# A minibinder interface on D,D-heptose 1,7-bisphosphate phosphatase

The surface covered by the binder was formed mainly by two helical stretches of D,D-heptose 1,7-bisphosphate phosphatase from Verrucomicrobiota, where leucines and tryptophans lay among charged and polar residues.

Target sequence: MKAAVFIDRDGILNTVQVVRGQPVSPRSVAEYQPNLWALPILQRLRNSGLLLIATTNQPGVSQGIMFRRDVEWMHEKLGLALKLDDVFLCPHEEADGCNCRKPQPGLLKEAAHKWQIDLGQSFVVSQKWQDAESARHVGCTSLLLQSPWTGHSHHDFVMPDLAAAASKILQLTASHQLVEA

The 66-residue minibinder met this surface with two helices of its own.

Starting sequence: GSNLSGLTPKEAKDKIMEIVVEEFAQVLVNFNSPDKRKHFLDDVKEEFGEDIQEKTKKAYARKLAQ

Backbone model:
């Protein structure tokens, strides 16, 4: 079984606008900007053998604000630019009652099924409580990146940025491998 | 915005990578350190190969000339 790093998309892997203290998802292909600064950081994780998977709630799809095809285009760009192994999308708003919208763990479970991932050996990196709660449900280690919109959450680690989170993940992965040898 | 209507999946992927190369070049423009630029280009080569790295260098040179 493989281990993965699950990374919340908005505000970490792509730029966002901040409105009333909250990150707002890019609405169009033209405004969609992967955070290319992340490439060398993600390379360190990839070189250690971890799968790199983005997860995102995009309720704008069910709200009719964005076309599903445009979000899929954004995700093709993101995956190519950052060399991600996969991107998992929940297109629902809360009222839809789906199983995939964070904090429900459905995106993590779907990825684990597709990629044969051991979720107990895997990590969730986010700036939001919903991702940390998803991680708790399935036994992933959660790393919260500090941001202006980070609220209270149940998480395992707080990190100043993605680079620090990557270093922590590599330390935890290396310690685990030494114990198992 | 690019117009991707009527492209095959491969043609769409190639068009996206052209956009990504231009954006890699913009990252290089935004760096204030030759060492950061070198490290980023090394990362591009490792992840995408020498062809994409060379295209990125050319795009960077074009942006500096503007």
């Amino acid at each position: 079984m493989k281990a993965a790093v699950f990374i919340d998309r908005d505000g970490i892997l792509n730029t966002v606008q901040v409105v009333r203290g909250q990150p707002v998802s890019p609405r169009s292909v033209a405004e969609y900007q992967p955070n290319l600064w992340a490439l060398p950081i993600l390379q360190r994780l990839r070189n250690s053998g971890l799968l790199l998977i983005a997860t995102t709630n995009q309720p704008g799809v069910s709200q009719g604000i964005m076309f599903r095809r445009d979000v899929e285009w954004m995700h093709e760009k993101l995956g190519l630019a950052l060399k991600l192994d996969d991107v998992f999308l929940c297109p629902h708003e809360e009222a839809d009652g789906c199983n995939c919208r964070k904090p429900q763990p459905g995106l993590l479970k779907e990825a684990a099924h597709k990629w044969q991932i051991d979720l107990g050996q895997s990590f969730v990196v986010s700036q939001k409580w919903q991702d940390a709660e998803s991680a708790r449900h399935v036994g992933c280690t959660s790393l919260l990146l500090q941001s202006p919109w980070t609220g209270h959450s149940h998480h395992d680690f707080v990190m100043p940025d993605l680079a620090a989170a990557a270093s922590k993940i590599l330390q935890l992965t290396a310690s685990h491998q030494l114990v198992e040898a | 915005g690019s117009n991707l209507s009527g492209l095959t999946p491969k043609e769409a992927k190639d068009k996206i990578m052209e956009i990504v190369v231009e954006e890699f070049a913009q990252v290089l423009v935004n760096f204030n350190s030759p060492d950061k630029r070198k490290h980023f280009l090394d990362d591009v080569k490792e992840e995408f190969g020498e062809d994409i790295q060379e295209k990125t260098k050319k795009a960077y040179a074009r942006k500096l000339a503007q």

All structures and changes in binding described here were computed, not measured. Each variant was compared with the parent sequence, meaning the best design at that point, and mutations were carried forward only where stated.

## Helix 2 and the target's leucines

F40I replaced binder Phe40, which only grazed target Leu36 and Leu39. The predicted interface was far worse than that of the parent sequence. No reliable binding pose emerged. The sparse contacts did not explain this, although the ring may have supported the binder's own packing.

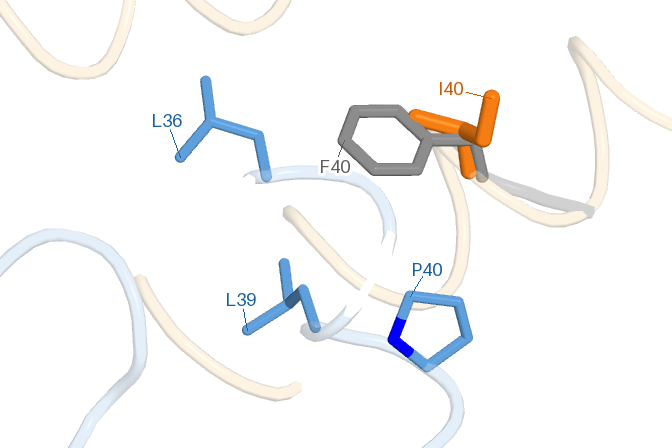
F40I superimposed on the parent's pose, with the old side chain gray, the new one orange, and target Leu36, Leu39 and Pro40 blue. Dashes in these pictures mark polar contacts in a single prediction; the discussion ignores those that don't recur across predictions.

D43L replaced binder Asp43, which lay against target Pro40 and Gln43. In the model, binding moved sharply upward, and the mutation was carried forward. Leucine kept both contacts and added target Leu39, suggesting that this largely nonpolar spot suited a hydrocarbon better than a carboxylate, which is costly to bury.

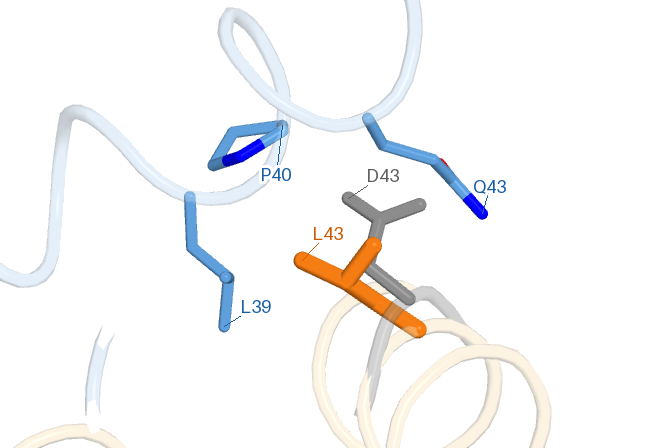
D43L with target Leu39, Pro40 and Gln43.

F48H altered binder Phe48, which rested on target Leu39 and Lys83. The interface was predicted to become much weaker. Histidine retained only Lys83, while binder Met17 gained target Leu80 and binder Ile19 lost target Trp73. The smaller, more polar ring was probably a poor partner for Leu39.

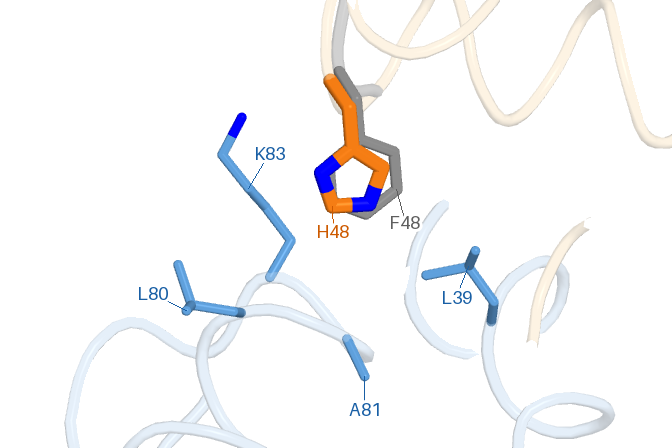
F48H with target Leu39, Leu80, Ala81 and Lys83.

## Both helices across the central patch

I16W enlarged binder Ile16, which contacted target Trp73, Glu76, Lys77 and Leu80 from helix 1. Introduced into the parent sequence, it greatly loosened predicted binding. Tryptophan exchanged Leu80 for target Val29, binder Phe31 reached target Trp37, and binder Ile19 lost Trp73. The bulky ring may have displaced the helix.

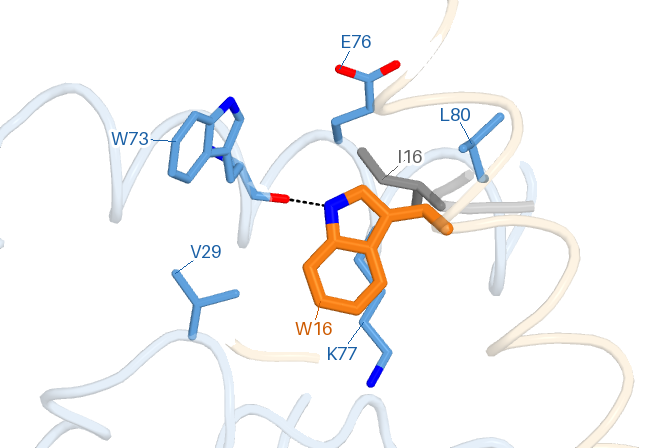
I16W with target Val29, Trp73, Glu76, Lys77 and Leu80.

K13R changed binder Lys13, which touched target Glu76 in the parent sequence. Computed binding stayed about level. Arginine formed a salt bridge with Glu76 and reached target Leu80, but these additions apparently offered little over lysine, which carried the same charge.

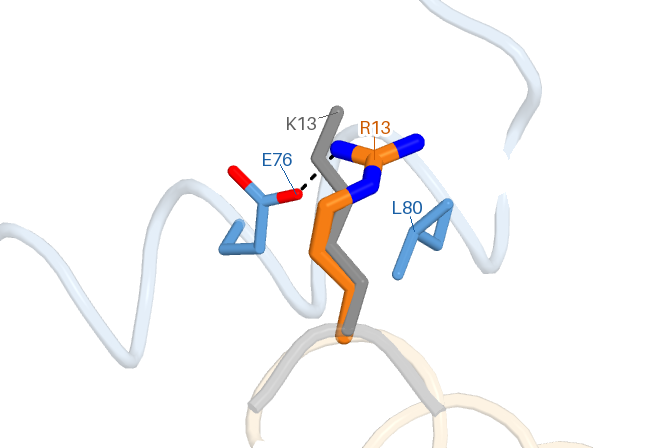
K13R with target Glu76 and Leu80.

F48G removed the side chain with which binder Phe48 met target Leu39 and Lys83. The modelled interface ranked far below that of the parent sequence. The binder could not be placed with confidence, plausibly because glycine both left a hydrophobic gap and destabilized the helix.

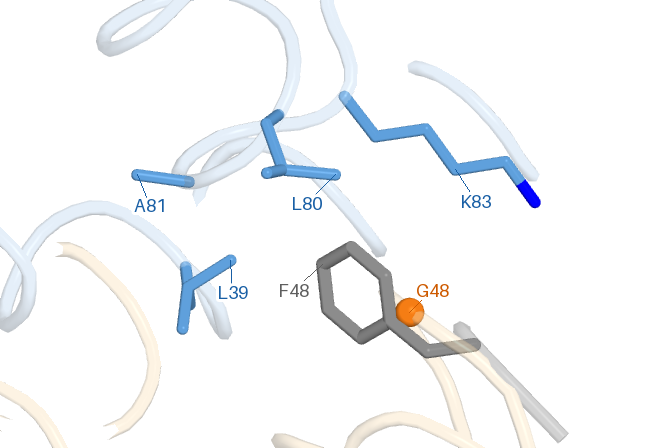
F48G with target Leu39, Leu80, Ala81 and Lys83.

I19E put a charge at binder Ile19, which leaned on target Trp73. According to the model, binding moved neither appreciably up nor down. Glutamate only brushed target Trp73 and Lys77, implying that the isoleucine contact had contributed little.

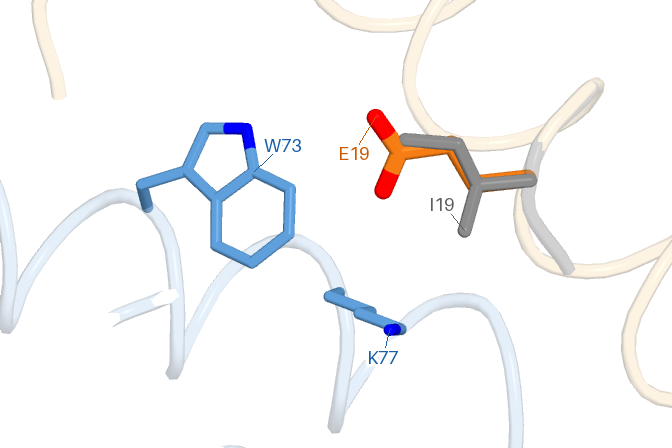
I19E with target Trp73 and Lys77.

F24N replaced binder Phe24, whose ring sat against target Leu36 and Leu39. The interface was expected to become far weaker. No dependable pose was obtained, and a short polar amide presumably could not cover the two leucines as the phenyl ring had.

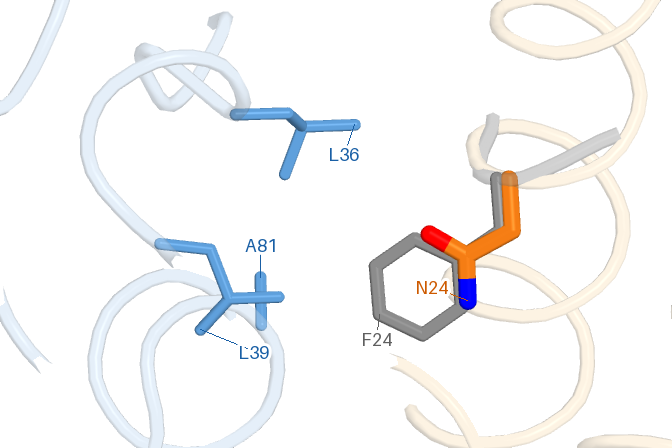
F24N superimposed on the parent's pose, with target Leu36, Leu39 and Ala81.

F48Q substituted an amide for the ring of binder Phe48, beside target Leu39 and Lys83. The mutation loosened predicted binding. Glutamine kept Lys83 and hydrogen-bonded to the backbone of target Leu80, but lost Leu39. Binder Met17 also gained Leu80, while binder Ile19 left target Trp73. The hydrogen bond may have partly offset the missing ring, making the penalty smaller than with histidine or glycine.

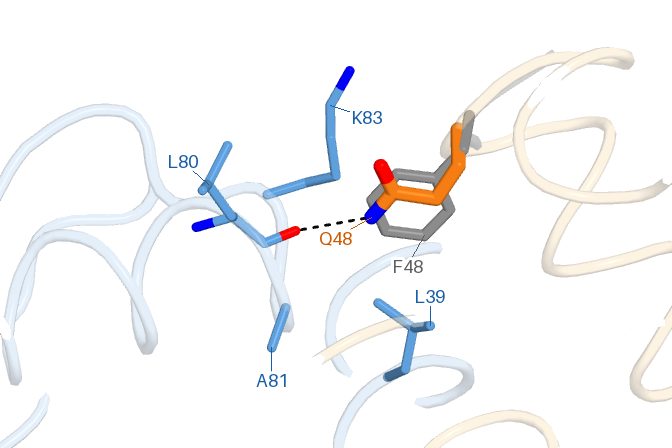
F48Q with target Leu39, Leu80, Ala81 and Lys83.

## Helix 1 and the preceding loop

A12R lengthened binder Ala12, which had no persistent contact with the target. Predicted binding went up, and the mutation joined D43L in the parent sequence. Arginine lay against target Glu76 and formed a salt bridge with it, while binder Lys13 lost its contact there. A larger, polar side chain may have suited this edge, although the salt bridge was not necessarily the cause.

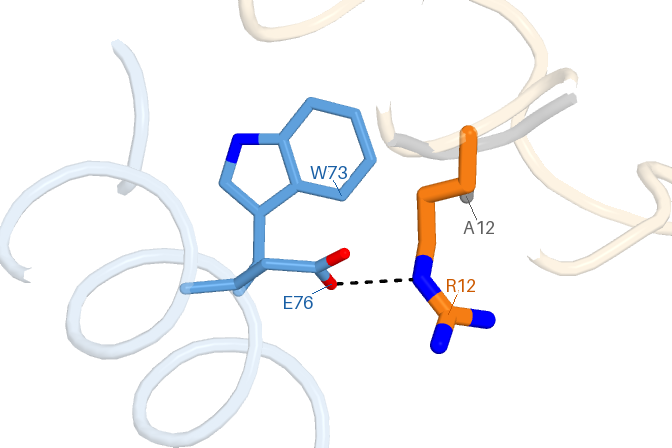
A12R with target Trp73 and Glu76.

L4F changed binder Leu4, a loop residue touching target Trp73. The computed interface was roughly equal to that of the parent sequence. Phenylalanine made the same contact, so either hydrophobic side chain seemed adequate.

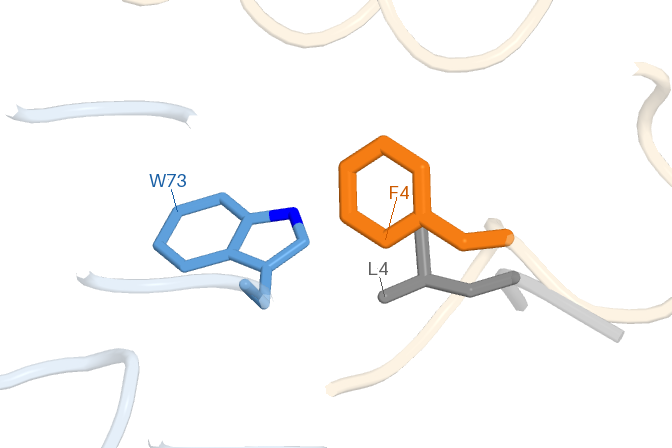
L4F with target Trp73.

E23Y replaced binder Glu23, which hydrogen-bonded to target Gln33 and formed a salt bridge with target Lys77. Modelled binding moved steeply downward. The variant had no trustworthy pose, perhaps because a bulky, neutral ring could not reproduce the pairing with Lys77.

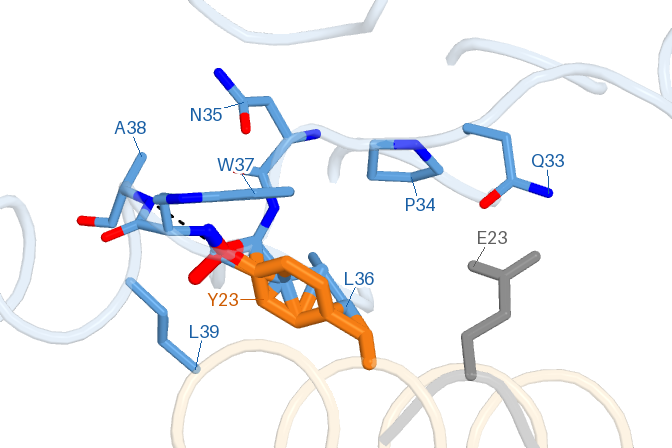
E23Y with target Gln33, Pro34, Asn35, Leu36, Trp37, Ala38 and Leu39.

## The surface around target Leu36

F40I was next made in the parent sequence carrying A12R/D43L, where binder Phe40 lightly touched target Leu36. The predicted interface became much weaker. Isoleucine made no lasting target contact, binder Val27 gained target Trp37, and binder Arg12 lost its packing against target Glu76. So distant a change suggested that the shorter, branched side chain altered how the binder sat.

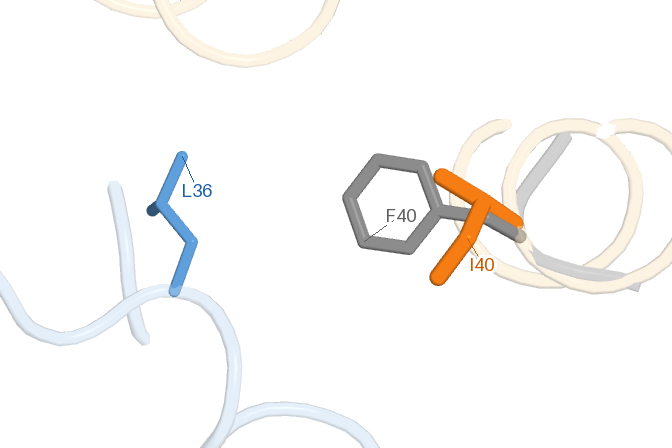
F40I with target Leu36.

F24W enlarged the ring of binder Phe24, which spanned target Leu36 and Leu39. In the model, the mutation loosened binding severely. Tryptophan held only Leu36, which binder Val27 no longer touched, and a new salt bridge between binder Glu47 and target Lys83 did not compensate. The site appeared to select for shape as well as hydrophobicity.

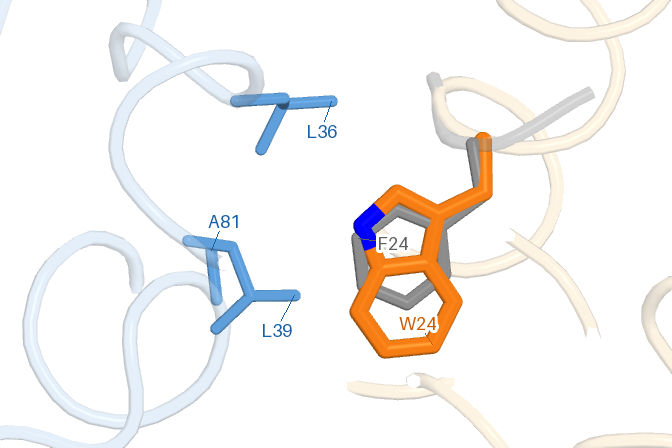
F24W with target Leu36, Leu39 and Ala81.

## The flanks at target Glu76 and Pro40

R12N replaced binder Arg12, which was packed and salt-bridged to target Glu76. Predicted binding remained about where it was. Asparagine merely skimmed target Trp73, so the salt bridge appeared dispensable, and the contacts did not fully explain the earlier gain over alanine.

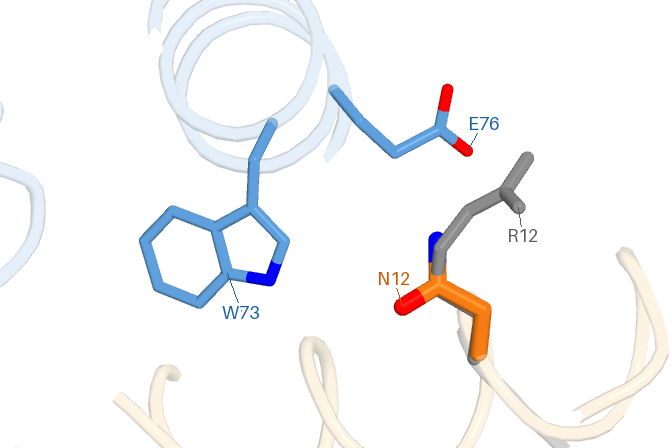
R12N with target Trp73 and Glu76.

L43A shortened binder Leu43, which contacted target Leu39, Pro40 and Gln43. The predicted interface was better than that of the parent sequence, and the mutation was retained. Alanine still touched Leu39 and Pro40 and made a backbone hydrogen bond with Gln43. Binder Val27, His39 and Phe40 gained packing against target Trp37, Pro40 and Leu36, respectively. Uncharged like leucine but smaller, alanine probably let helix 2 settle closer.

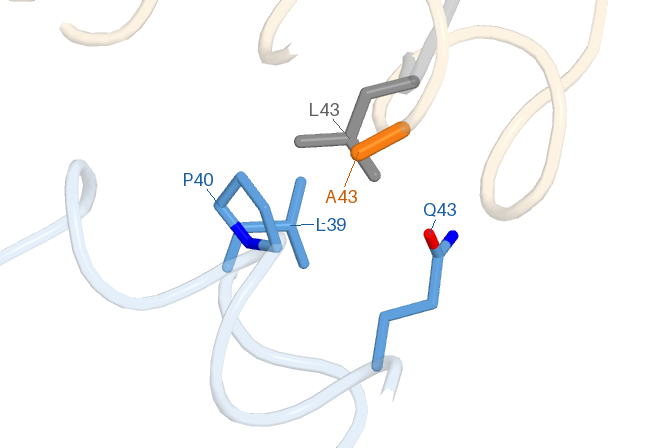
L43A with target Leu39, Pro40 and Gln43.

F40G removed the ring of binder Phe40, which now lay against target Leu36, Trp37 and Pro40. Computed binding went down sharply. Glycine scarcely reached Pro40, and binder Ala43 lost its hydrogen bond with target Gln43, although binder Glu23 gained one with target Gln33 and binder Glu47 met target Leu39. Together with the isoleucine variants, this suggested that the ring helped seat helix 2.

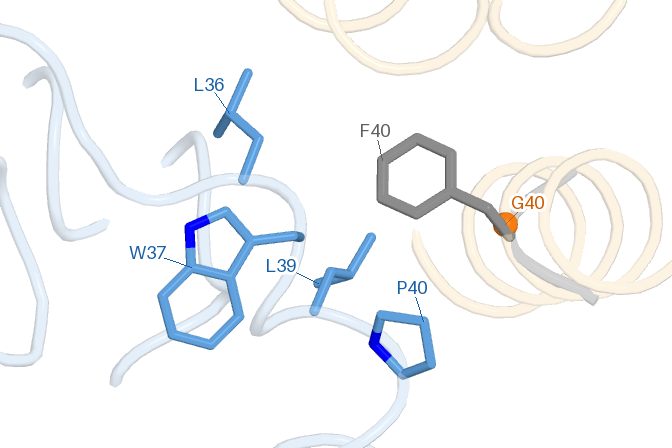
F40G with target Leu36, Trp37, Leu39 and Pro40.

## The interface as a whole

The best design carried A12R/D43A relative to the starting sequence and was predicted to bind far better, with a confidently modelled interface.

Final sequence: GSNLSGLTPKERKDKIMEIVVEEFAQVLVNFNSPDKRKHFLDAVKEEFGEDIQEKTKKAYARKLAQ

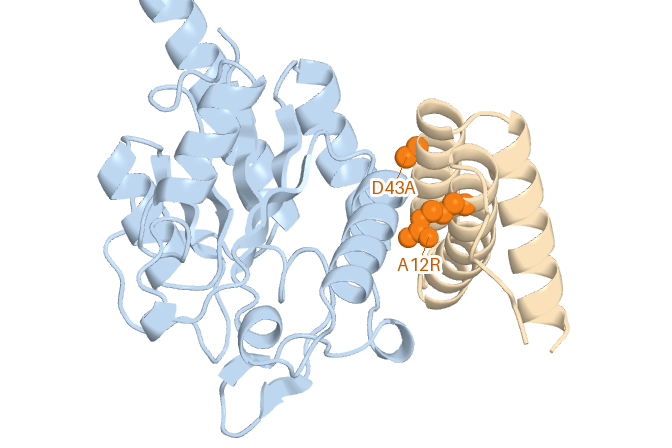
The final complex, with the target pale blue, the binder pale orange, and the side chains changed by A12R/D43A as orange spheres.

The predictions favored a closely fitted hydrophobic core. Phenylalanines at binder positions 24, 40 and 48 together covered target Leu36, Trp37, Leu39, Pro40 and Leu80, while the medium-sized binder Ile16 lay among target Trp73, Glu76, Lys77 and Leu80. Binder position 43 was best small and nonpolar, with alanine ahead of leucine and leucine far ahead of aspartate.

Around this core, the model favored glutamate at binder position 23, opposite target Lys77, and a polar residue at position 12, where arginine and asparagine performed similarly. Binder positions 4, 13 and 19 each tolerated the one substitution examined. The predictions argued against shrinking the three phenylalanines or making them polar, placing tryptophan at 16 or 24, putting tyrosine at 23, and leaving an acidic side chain at 43.